User: The target is a CRM domain-containing protein from a Gammaproteobacteria bacterium.

Target sequence: MHLSNADKKRFRTIGHKLNPVVIIAQKGLTENIRKEIERALTKQEVIKIKLITCSREDKKAMTEFICGKFGAQCIQSIGHMILLYRSSQKAEPRSS

Starting binder: SGEEEEEELEARYDALMFEFFDRLDDLFPDLDDEDLEEAVEEIVRKLRRAGIVDEEELRAAAEAYFEEAVEELAAKAAAKAAAQ

Structure prediction before any mutation:
Amino acid sequence: MHLSNADKKRFRTIGHKLNPVVIIAQKGLTENIRKEIERALTKQEVIKIKLITCSREDKKAMTEFICGKFGAQCIQSIGHMILLYRSSQKAEPRSS
Amino acid sequence: SGEEEEEELEARYDALMFEFFDRLDDLFPDLDDEDLEEAVEEIVRKLRRAGIVDEEELRAAAEAYFEEAVEELAAKAAAKAAAQ
């Protein structure tokens, strides 16, 4: 869970090349979007999300909500993009 | 088509934001990420308002706005250092 500044910079460099896995807009964090985010975080430690909100306050609140929901850390938030990090050490149990 | 041109312009803005963030972070390692993010977003807001589509003109305007942002952040960094 604890990232050094060097690790954050390394993951940001990786994140710059990513395409957003989902776009979150007026409908918010829908069930389909939740499934896609969890699937992406299971496969990759760093993902990019396009987050379209009305204000910086709304973007910050939604980012915090998403991070808490998925156990992820926001390592960058610029424009309509956020980068999320989640260590693979703490993968959620899957129903089989 | 207009959708493809708009997507390409948005990709240029995204690339500029990430590049400028890294440059500002190197210049101001003691400022919070939120301050750097806000500064970069302001640069892009100014670029959108200017309506520049030519790639060379866009880069030149972006660099000028970046220099303005550096001046503003330098003042913020100086105030933060004085408050320690």
């Amino acid at each position: 869970m604890h990232l050094s500044n060097a690790d954050k910079k390394r993951f940001r460099t990786i994140g710059h090349k990513l395409n957003p896995v989902v776009i979150i807009a007026q409908k918010g964090l829908t069930e389909n979007i939740r499934k896609e985010i969890e699937r992406a975080l299971t496969k990759q430690e760093v993902i990019k999300i396009k987050l379209i909100t009305c204000s910086r306050e709304d973007k910050k609140a939604m980012t915090e909500f998403i991070c808490g929901k998925f156990g992820a850390q926001c390592i960058q938030s610029i424009g309509h993009m956020i980068l999320l990090y989640r260590s693979s050490q703490k993968a959620e149990p899957r129903s089989s | 088509s207009g959708e493809e041109e708009e997507e390409e312009l948005e990709a240029r803005y995204d690339a500029l934001m990430f590049e400028f963030f890294d440059r500002l972070d190197d210049l101001f390692p003691d400022l919070d990420d939120e301050d750097l993010e806000e500064a970069v977003e302001e640069i892009v807001r100014k670029l959108r308002r200017a309506g520049i589509v030519d790639e060379e003109e866009l880069r030149a305007a972006a660099e000028a706005y970046f220099e303005e942002a550096v001046e503003e952040l330098a003042a913020k960094a100086a105030a933060k250092a004085a408050a320690q």

Model: All structures and binding outcomes here come from computed models of the complex, not from measurements.

User: The first candidate is E37N/E38W. Binder Glu37 lies against target Ser77 and hydrogen-bonds to its backbone, while binder Glu38 grazes target Arg56. Does it help, hurt, or make no difference?

Model: It is predicted to be neutral, and the starting design remains the reference. The model cannot place this candidate reliably, so the tie says little about either position.

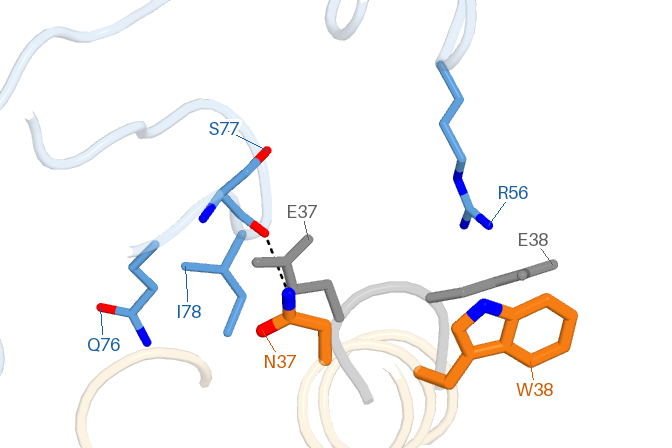
E37N/E38W beside target Arg56, Gln76, Ser77 and Ile78, with old side chains gray, new ones orange and target residues blue. Throughout, dashed lines are the polar contacts of just the one model drawn; the text follows the consensus of the predictions, so the two can differ.

User: Tyr65, in the binder's third helix, has no regular target contact. Is complex formation favoured or disfavoured by Y65F?

Model: Neither, in the prediction, and the reference stays. The binding arrangement is uncertain, but losing a hydroxyl away from the interface plausibly matters little.

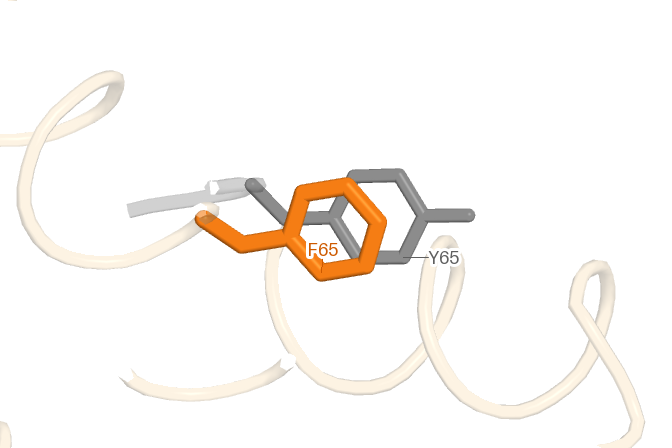
Y65F, with no target residue near enough to draw.

User: Binder Phe18 rests on target His16, Gln76 and Ile78, binder Asp22 has no steady partner, and binder Glu37 bonds to target Ser77. Does F18Y/D22N/E37D retain, exceed or fall short of the reference's binding?

Model: It is predicted to fall short and is dropped. No dependable placement emerges. The shorter Asp37 might miss the target backbone, but any of the three substitutions could be responsible.

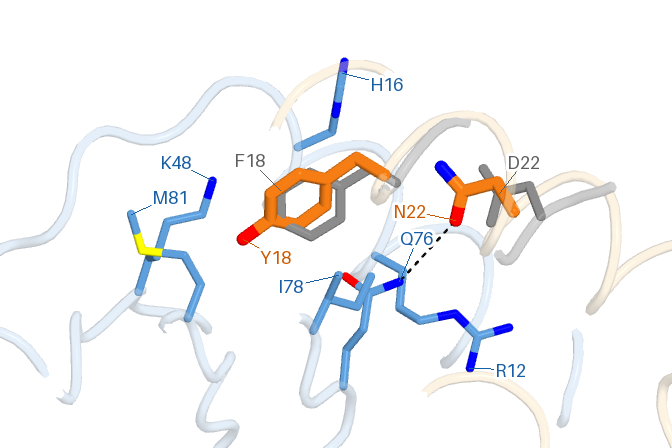
F18Y and D22N with target Arg12, His16, Lys48, Gln76, Ile78 and Met81.

User: In the binder's first helix, Asp14 brushes target Met81, Phe18 sits on target His16, Gln76 and Ile78, and Asp25 just reaches target Arg12. How does D14Q/F18E/D25E alter recognition?

Model: Predicted recognition improves greatly, making this the reference. Binder Gln14 hydrogen-bonds to the backbone of target Ile78 and lies against Met81. Binder Glu18 keeps contact with target His16 and forms a salt bridge with Lys48, while binder Glu25 forms one with target Arg12. Binder Val40 also comes to rest on target Ile78.

The extra methylene at 14 and 25 probably brings polar groups within reach, and an acid at 18 suits the nearby lysine. No single substitution can be given the credit.

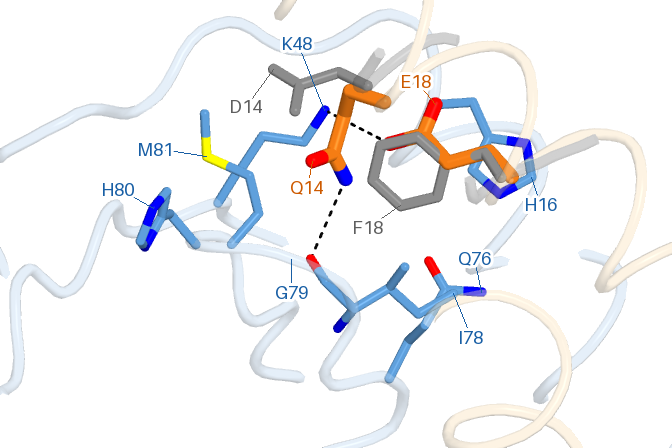
F18E and D14Q with target His16, Lys48, Gln76, Ile78, Gly79, His80 and Met81.

User: Binder Phe21 leans on target Arg12 and Ile78, binder Glu25 pairs with that arginine, and binder Glu41 hydrogen-bonds to the backbone of target Gly79. Is F21Y/E25K/E41A predicted to strengthen or weaken binding?

Model: To weaken it greatly, so the reference stands. The model finds no convincing complex. Lys25 would put a positive charge near the target's arginine, Ala41 has no side-chain group for hydrogen bonding, and Tyr21 adds a hydroxyl to a packing contact. All three may contribute.

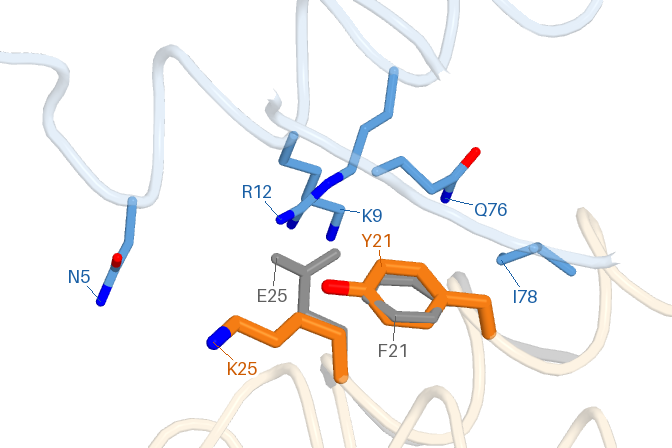
F21Y and E25K, overlaid on the earlier design's pose, with target Asn5, Lys9, Arg12, Gln76 and Ile78.

User: Binder Glu18, Asp26 and Glu38 form salt bridges with target Lys48, Lys9 and Arg56, respectively. Suppose E18D/D26Q/E38K were present. Would this be a poorer binder?

Model: Yes, a poorer one in the prediction, and it is set aside. The binder docks differently: its Asp18 now pairs with target Arg56, its Lys38 lies on target His16, and its Gln26 has no lasting partner. Disturbing three charge pairs probably removes much of what sets its orientation.

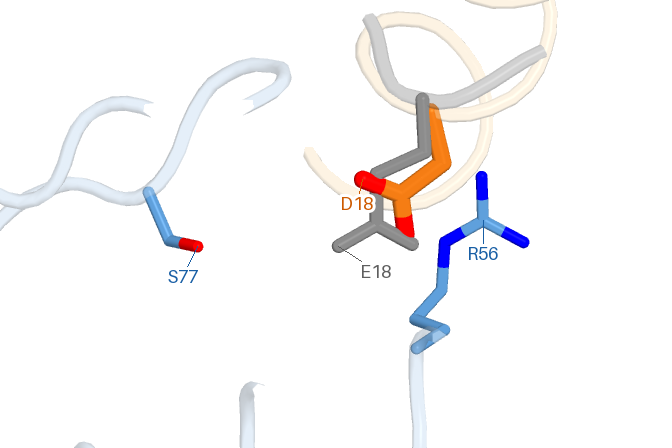
E18D with target Arg56 and Ser77, the old binder overlaid on the new pose.

User: Ala15, in the binder's first helix, makes no consistent contact, and Pro29, in the following loop, skims target Asn5. How would you rate A15S/P29L?

Model: It is predicted to help and becomes the reference. Neither new residue holds a steady target contact, so the contacts do not explain the gain. Replacing proline may let the loop settle differently, but that is speculation.

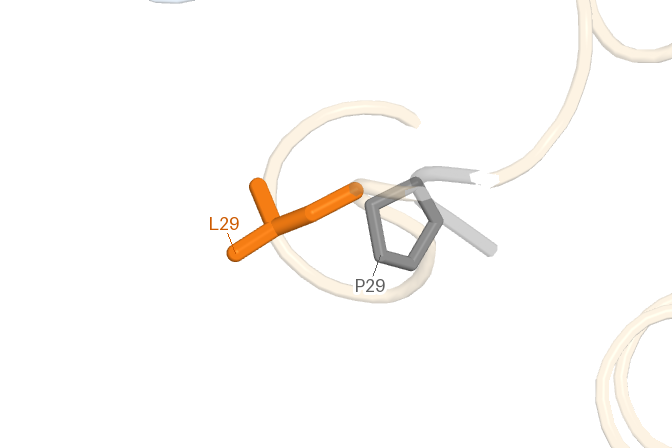
P29L, with no target residue within drawing range.

User: Binder Met17 rests on target Gly79. Binder Glu37 bonds to the backbone of target Ser77 and lies against Ser77 and Ile78. Does M17L/E37D favour or disfavour the complex?

Model: The prediction strongly disfavours it, leaving the reference unchanged. No reliable docking is found. Both substitutions shorten side chains that meet the same target segment, so lost reach is a plausible cause, and branched leucine may fit less easily than flexible methionine.

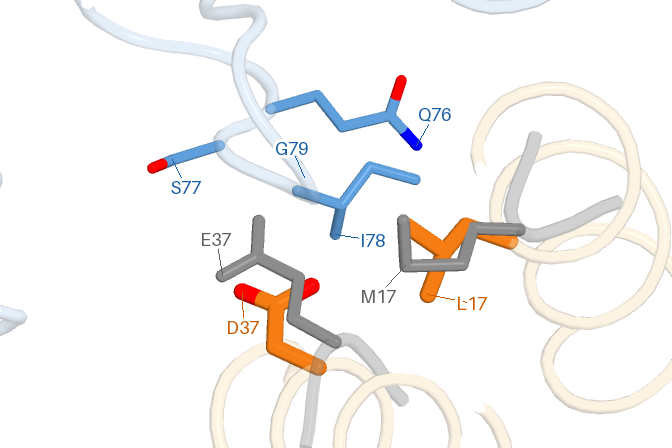
E37D and M17L with target Gln76, Ser77, Ile78 and Gly79.

User: Binder Asp26 has a salt bridge to target Lys9. Does D26K match, exceed or fall short of the reference?

Model: Its predicted binding falls short, and Asp26 stays. Binder Lys26 finds no stable partner. This lone substitution replaces an attractive pair with two positive charges, which suggests that the acid is useful here.

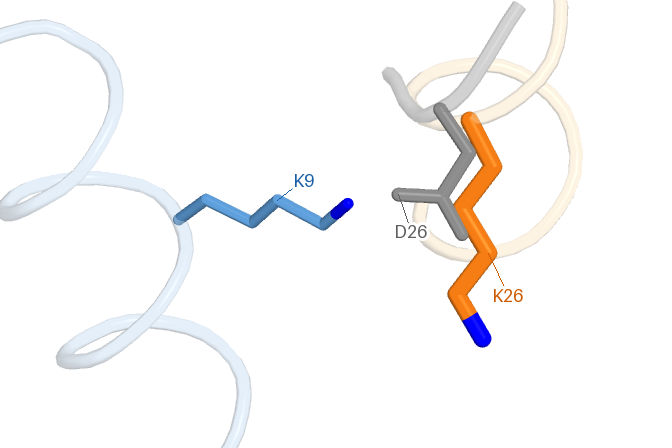
D26K with target Lys9.

User: In the current reference, binder Asp22 hydrogen-bonds to target His16. What does D22L do to recognition?

Model: Recognition improves in the model, and this is the new reference. Binder Leu22 nestles against Arg12, Thr13 and His16 on a target helix. Even polar residues offer nonpolar surface, such as arginine's methylenes, threonine's methyl and histidine's ring face. Covering these apparently outweighs the lost hydrogen bond.

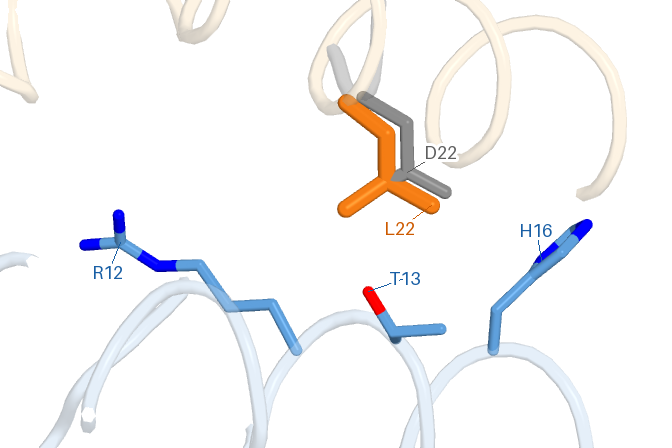
D22L with target Arg12, Thr13 and His16.

User: Neither Lys46 in the binder's second helix nor Ala61 in its third keeps contact with the target. Should K46R/A61V strengthen or weaken binding?

Model: It is predicted to weaken binding sharply and is discarded. The new residues also make no steady contact, so the interface offers no explanation. Valine is bulkier and less suited to helices than alanine, and might disturb the binder's fold.

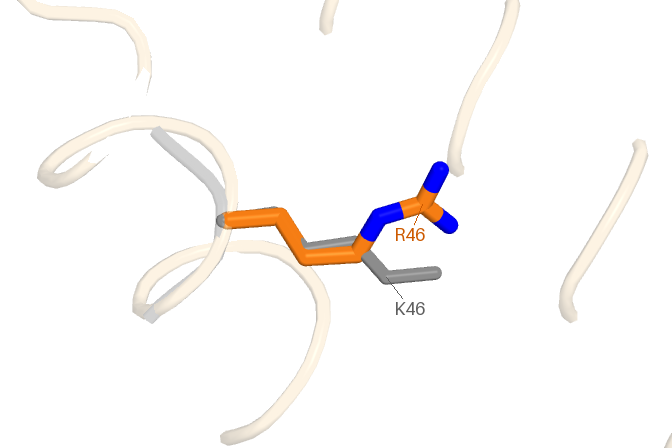
K46R, with no target residue close enough to show.

User: Binder Gln14 bonds to the backbone of target Ile78 and His80 and rests on Met81. Binder Asp33 and Glu38 pair with target Arg12 and Arg56, respectively. Would Q14Y/D33Y/E38T make a poorer binder?

Model: Yes, a far poorer one by prediction, so the reference holds. Its placement is unresolved. Two acids facing arginines are gone, and a rigid tyrosine probably cannot reproduce glutamine's backbone bonds, though these effects cannot be separated.

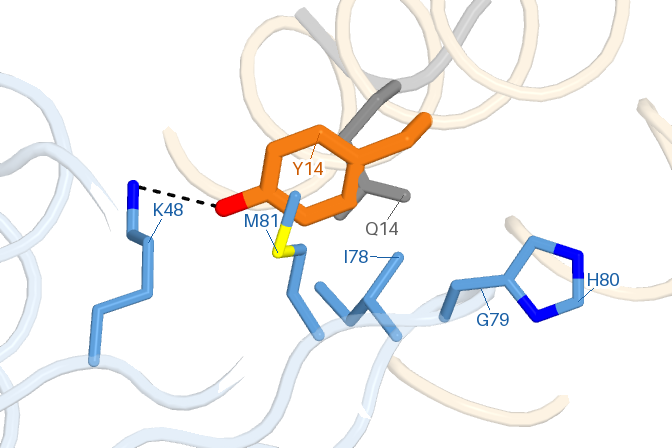
Q14Y with target Lys48, Ile78, Gly79, His80 and Met81.

User: Glu72, in the binder's third helix, has no regular target partner. Is E72R helpful, harmful or neutral?

Model: Neutral in the prediction, and it is not adopted. Binder Arg72 does not engage the target either. Unlike at position 26, charge reversal seems tolerated, probably because there is no salt bridge to the target to lose.

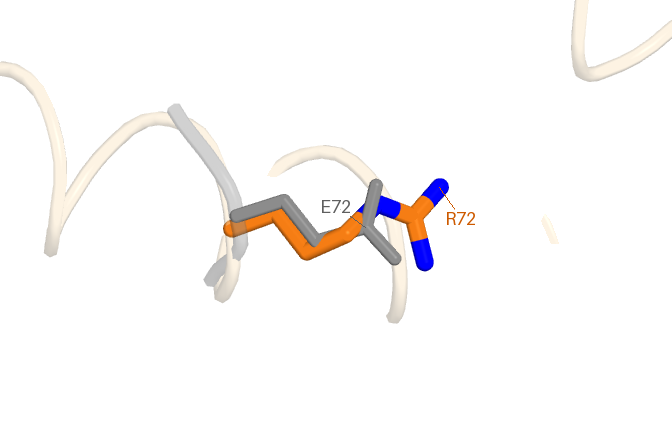
E72R, with no target residue near enough to appear.

User: Binder Glu18 engages target His16 and Lys48, while binder Glu37 and Glu41 bond to the backbone of target Ser77 and Gly79. Is complex formation favoured by E18L/E37N/E41G?

Model: It is heavily disfavoured in the model, and the glutamates stay. No trustworthy arrangement appears. Leucine cannot form a salt bridge, asparagine has less reach, and glycine loses the side chain and can loosen a helix. Together they probably remove too many anchors.

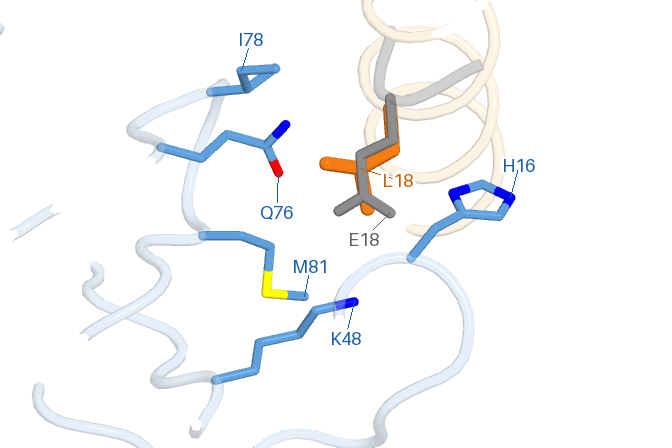
E18L with target His16, Lys48, Gln76, Ile78 and Met81.

User: Ala50, in the binder's second helix, makes no steady target contact. Does A50L retain, exceed or fall short of the reference's binding?

Model: It is predicted to fall far short and is rejected. The model cannot settle on a docking, and no lost contact accounts for that. Leucine may crowd the binder's own structure where alanine fits.

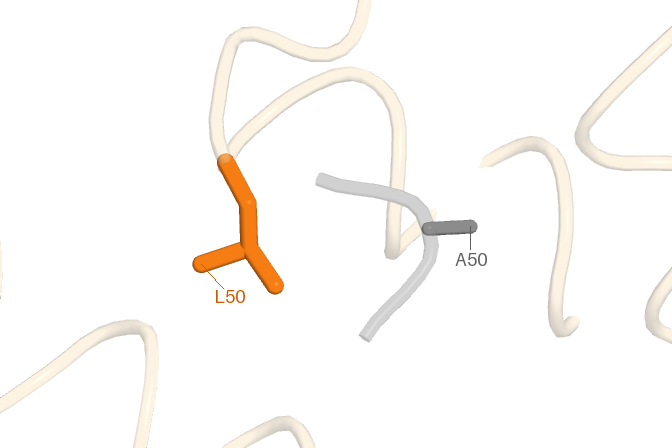
A50L overlaid on the earlier design's pose, with no target residue close enough to draw.

User: Ala11, in the binder's first helix, also lacks a regular target partner. How does A11R affect recognition?

Model: Predicted recognition is essentially unchanged, and so is the reference. Binder Arg11 gains no lasting contact and may simply extend into solvent.

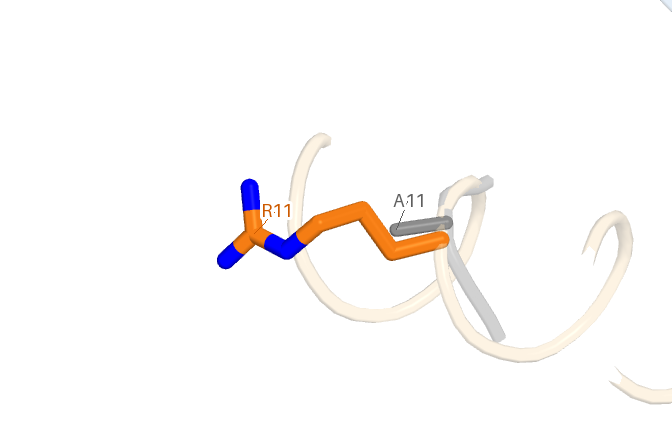
A11R, with no target residue in drawing range.

User: Binder Ser15 grazes target His16, and binder Leu22 covers target Arg12, Thr13 and His16. Binder Glu25 lies against target Lys9 and pairs with Arg12. Is S15A/L22T/E25W expected to strengthen or weaken binding?

Model: To weaken it greatly, so it is not kept. The binding geometry is uncertain. Threonine offers less nonpolar surface than leucine, and tryptophan puts uncharged bulk where an acid suited two basic neighbours. Either could matter, as could losing the serine.

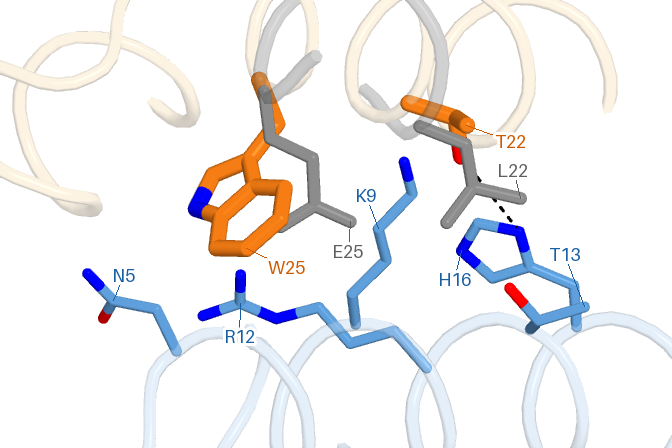
E25W and L22T with target Asn5, Lys9, Arg12, Thr13 and His16.

User: Binder Leu27, in the first helix, and Ala61, in the third, have no consistent target contacts. Suppose L27R/A61V were present. Would binding be poorer?

Model: Yes, much poorer in the prediction, and the reference is kept. No credible complex emerges, and the contacts do not say why. Arginine might disrupt the binder's internal packing. A61V is shared with K46R/A61V, which makes it suspect, but it is never tested alone.

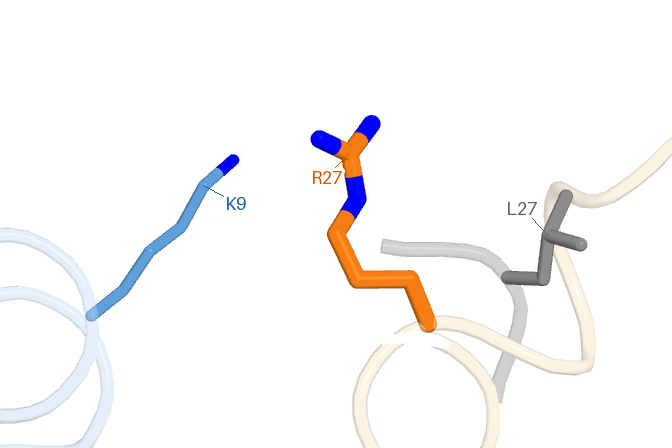
L27R overlaid on the earlier design's pose, with target Lys9.

User: Binder Gln14 bonds to the backbone of target Ile78 and His80, binder Leu22 rests on target Arg12, Thr13 and His16, and binder Asp26 pairs with target Lys9. Does Q14G/L22Q/D26A help, hurt or do neither?

Model: It is predicted to hurt badly and is dropped. The model gives no secure placement. The likely cost is the combined loss of backbone hydrogen bonds, nonpolar packing and a salt bridge.

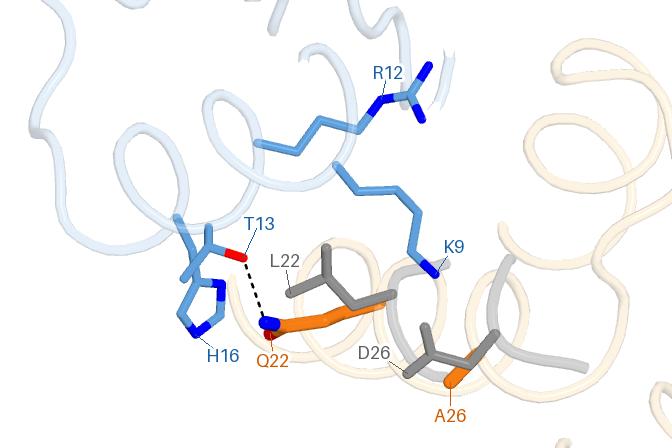
L22Q and D26A with target Lys9, Arg12, Thr13 and His16.

User: Which design is best overall, and what does this target want?

Model: The best carries D14Q/A15S/F18E/D22L/D25E/P29L. It is predicted to bind far better than the start, and its interface is modelled with confidence.

Final sequence: SGEEEEEELEARYQSLMEEFFLRLEDLFLDLDDEDLEEAVEEIVRKLRRAGIVDEEELRAAAEAYFEEAVEELAAKAAAKAAAQ

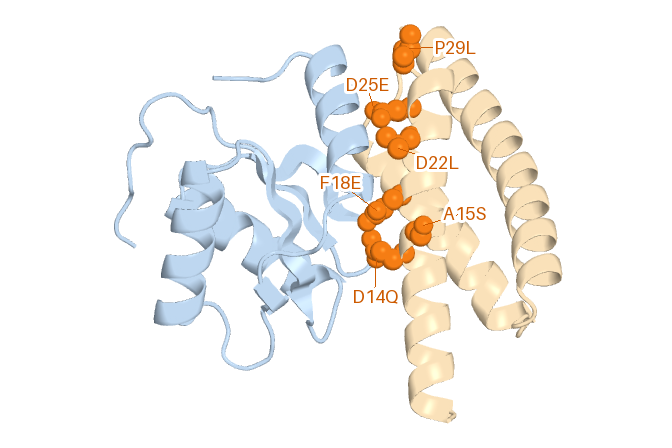
The final complex, with the target pale blue, the binder pale orange and side chains that differ from the start as orange spheres.

The predictions favour acids on the binder's first two helices facing the target's basic residues: Glu18 for Lys48, Glu25 and Asp33 for Arg12, Asp26 for Lys9, and Glu38 for Arg56. They also favour long polar side chains, binder Gln14, Glu37 and Glu41, that reach the target backbone from Ser77 to His80.

Nonpolar packing completes the modelled interface. Binder Met17, Phe21 and Val40 gather around target Ile78, and binder Leu22 covers target Arg12, Thr13 and His16. Among interface positions, only 22 and 26 are tested singly, so the case for leucine and an acid there is the clearest. Binder Arg45 remains near the like-charged target Arg56, with no candidate testing it.

The predictions argue against placing positive charges opposite the target's lysines and arginines, and against shortening the side chains that reach its backbone. They also disfavour extra bulk at binder Ala50, and possibly Ala61, even though neither holds a steady contact with the target.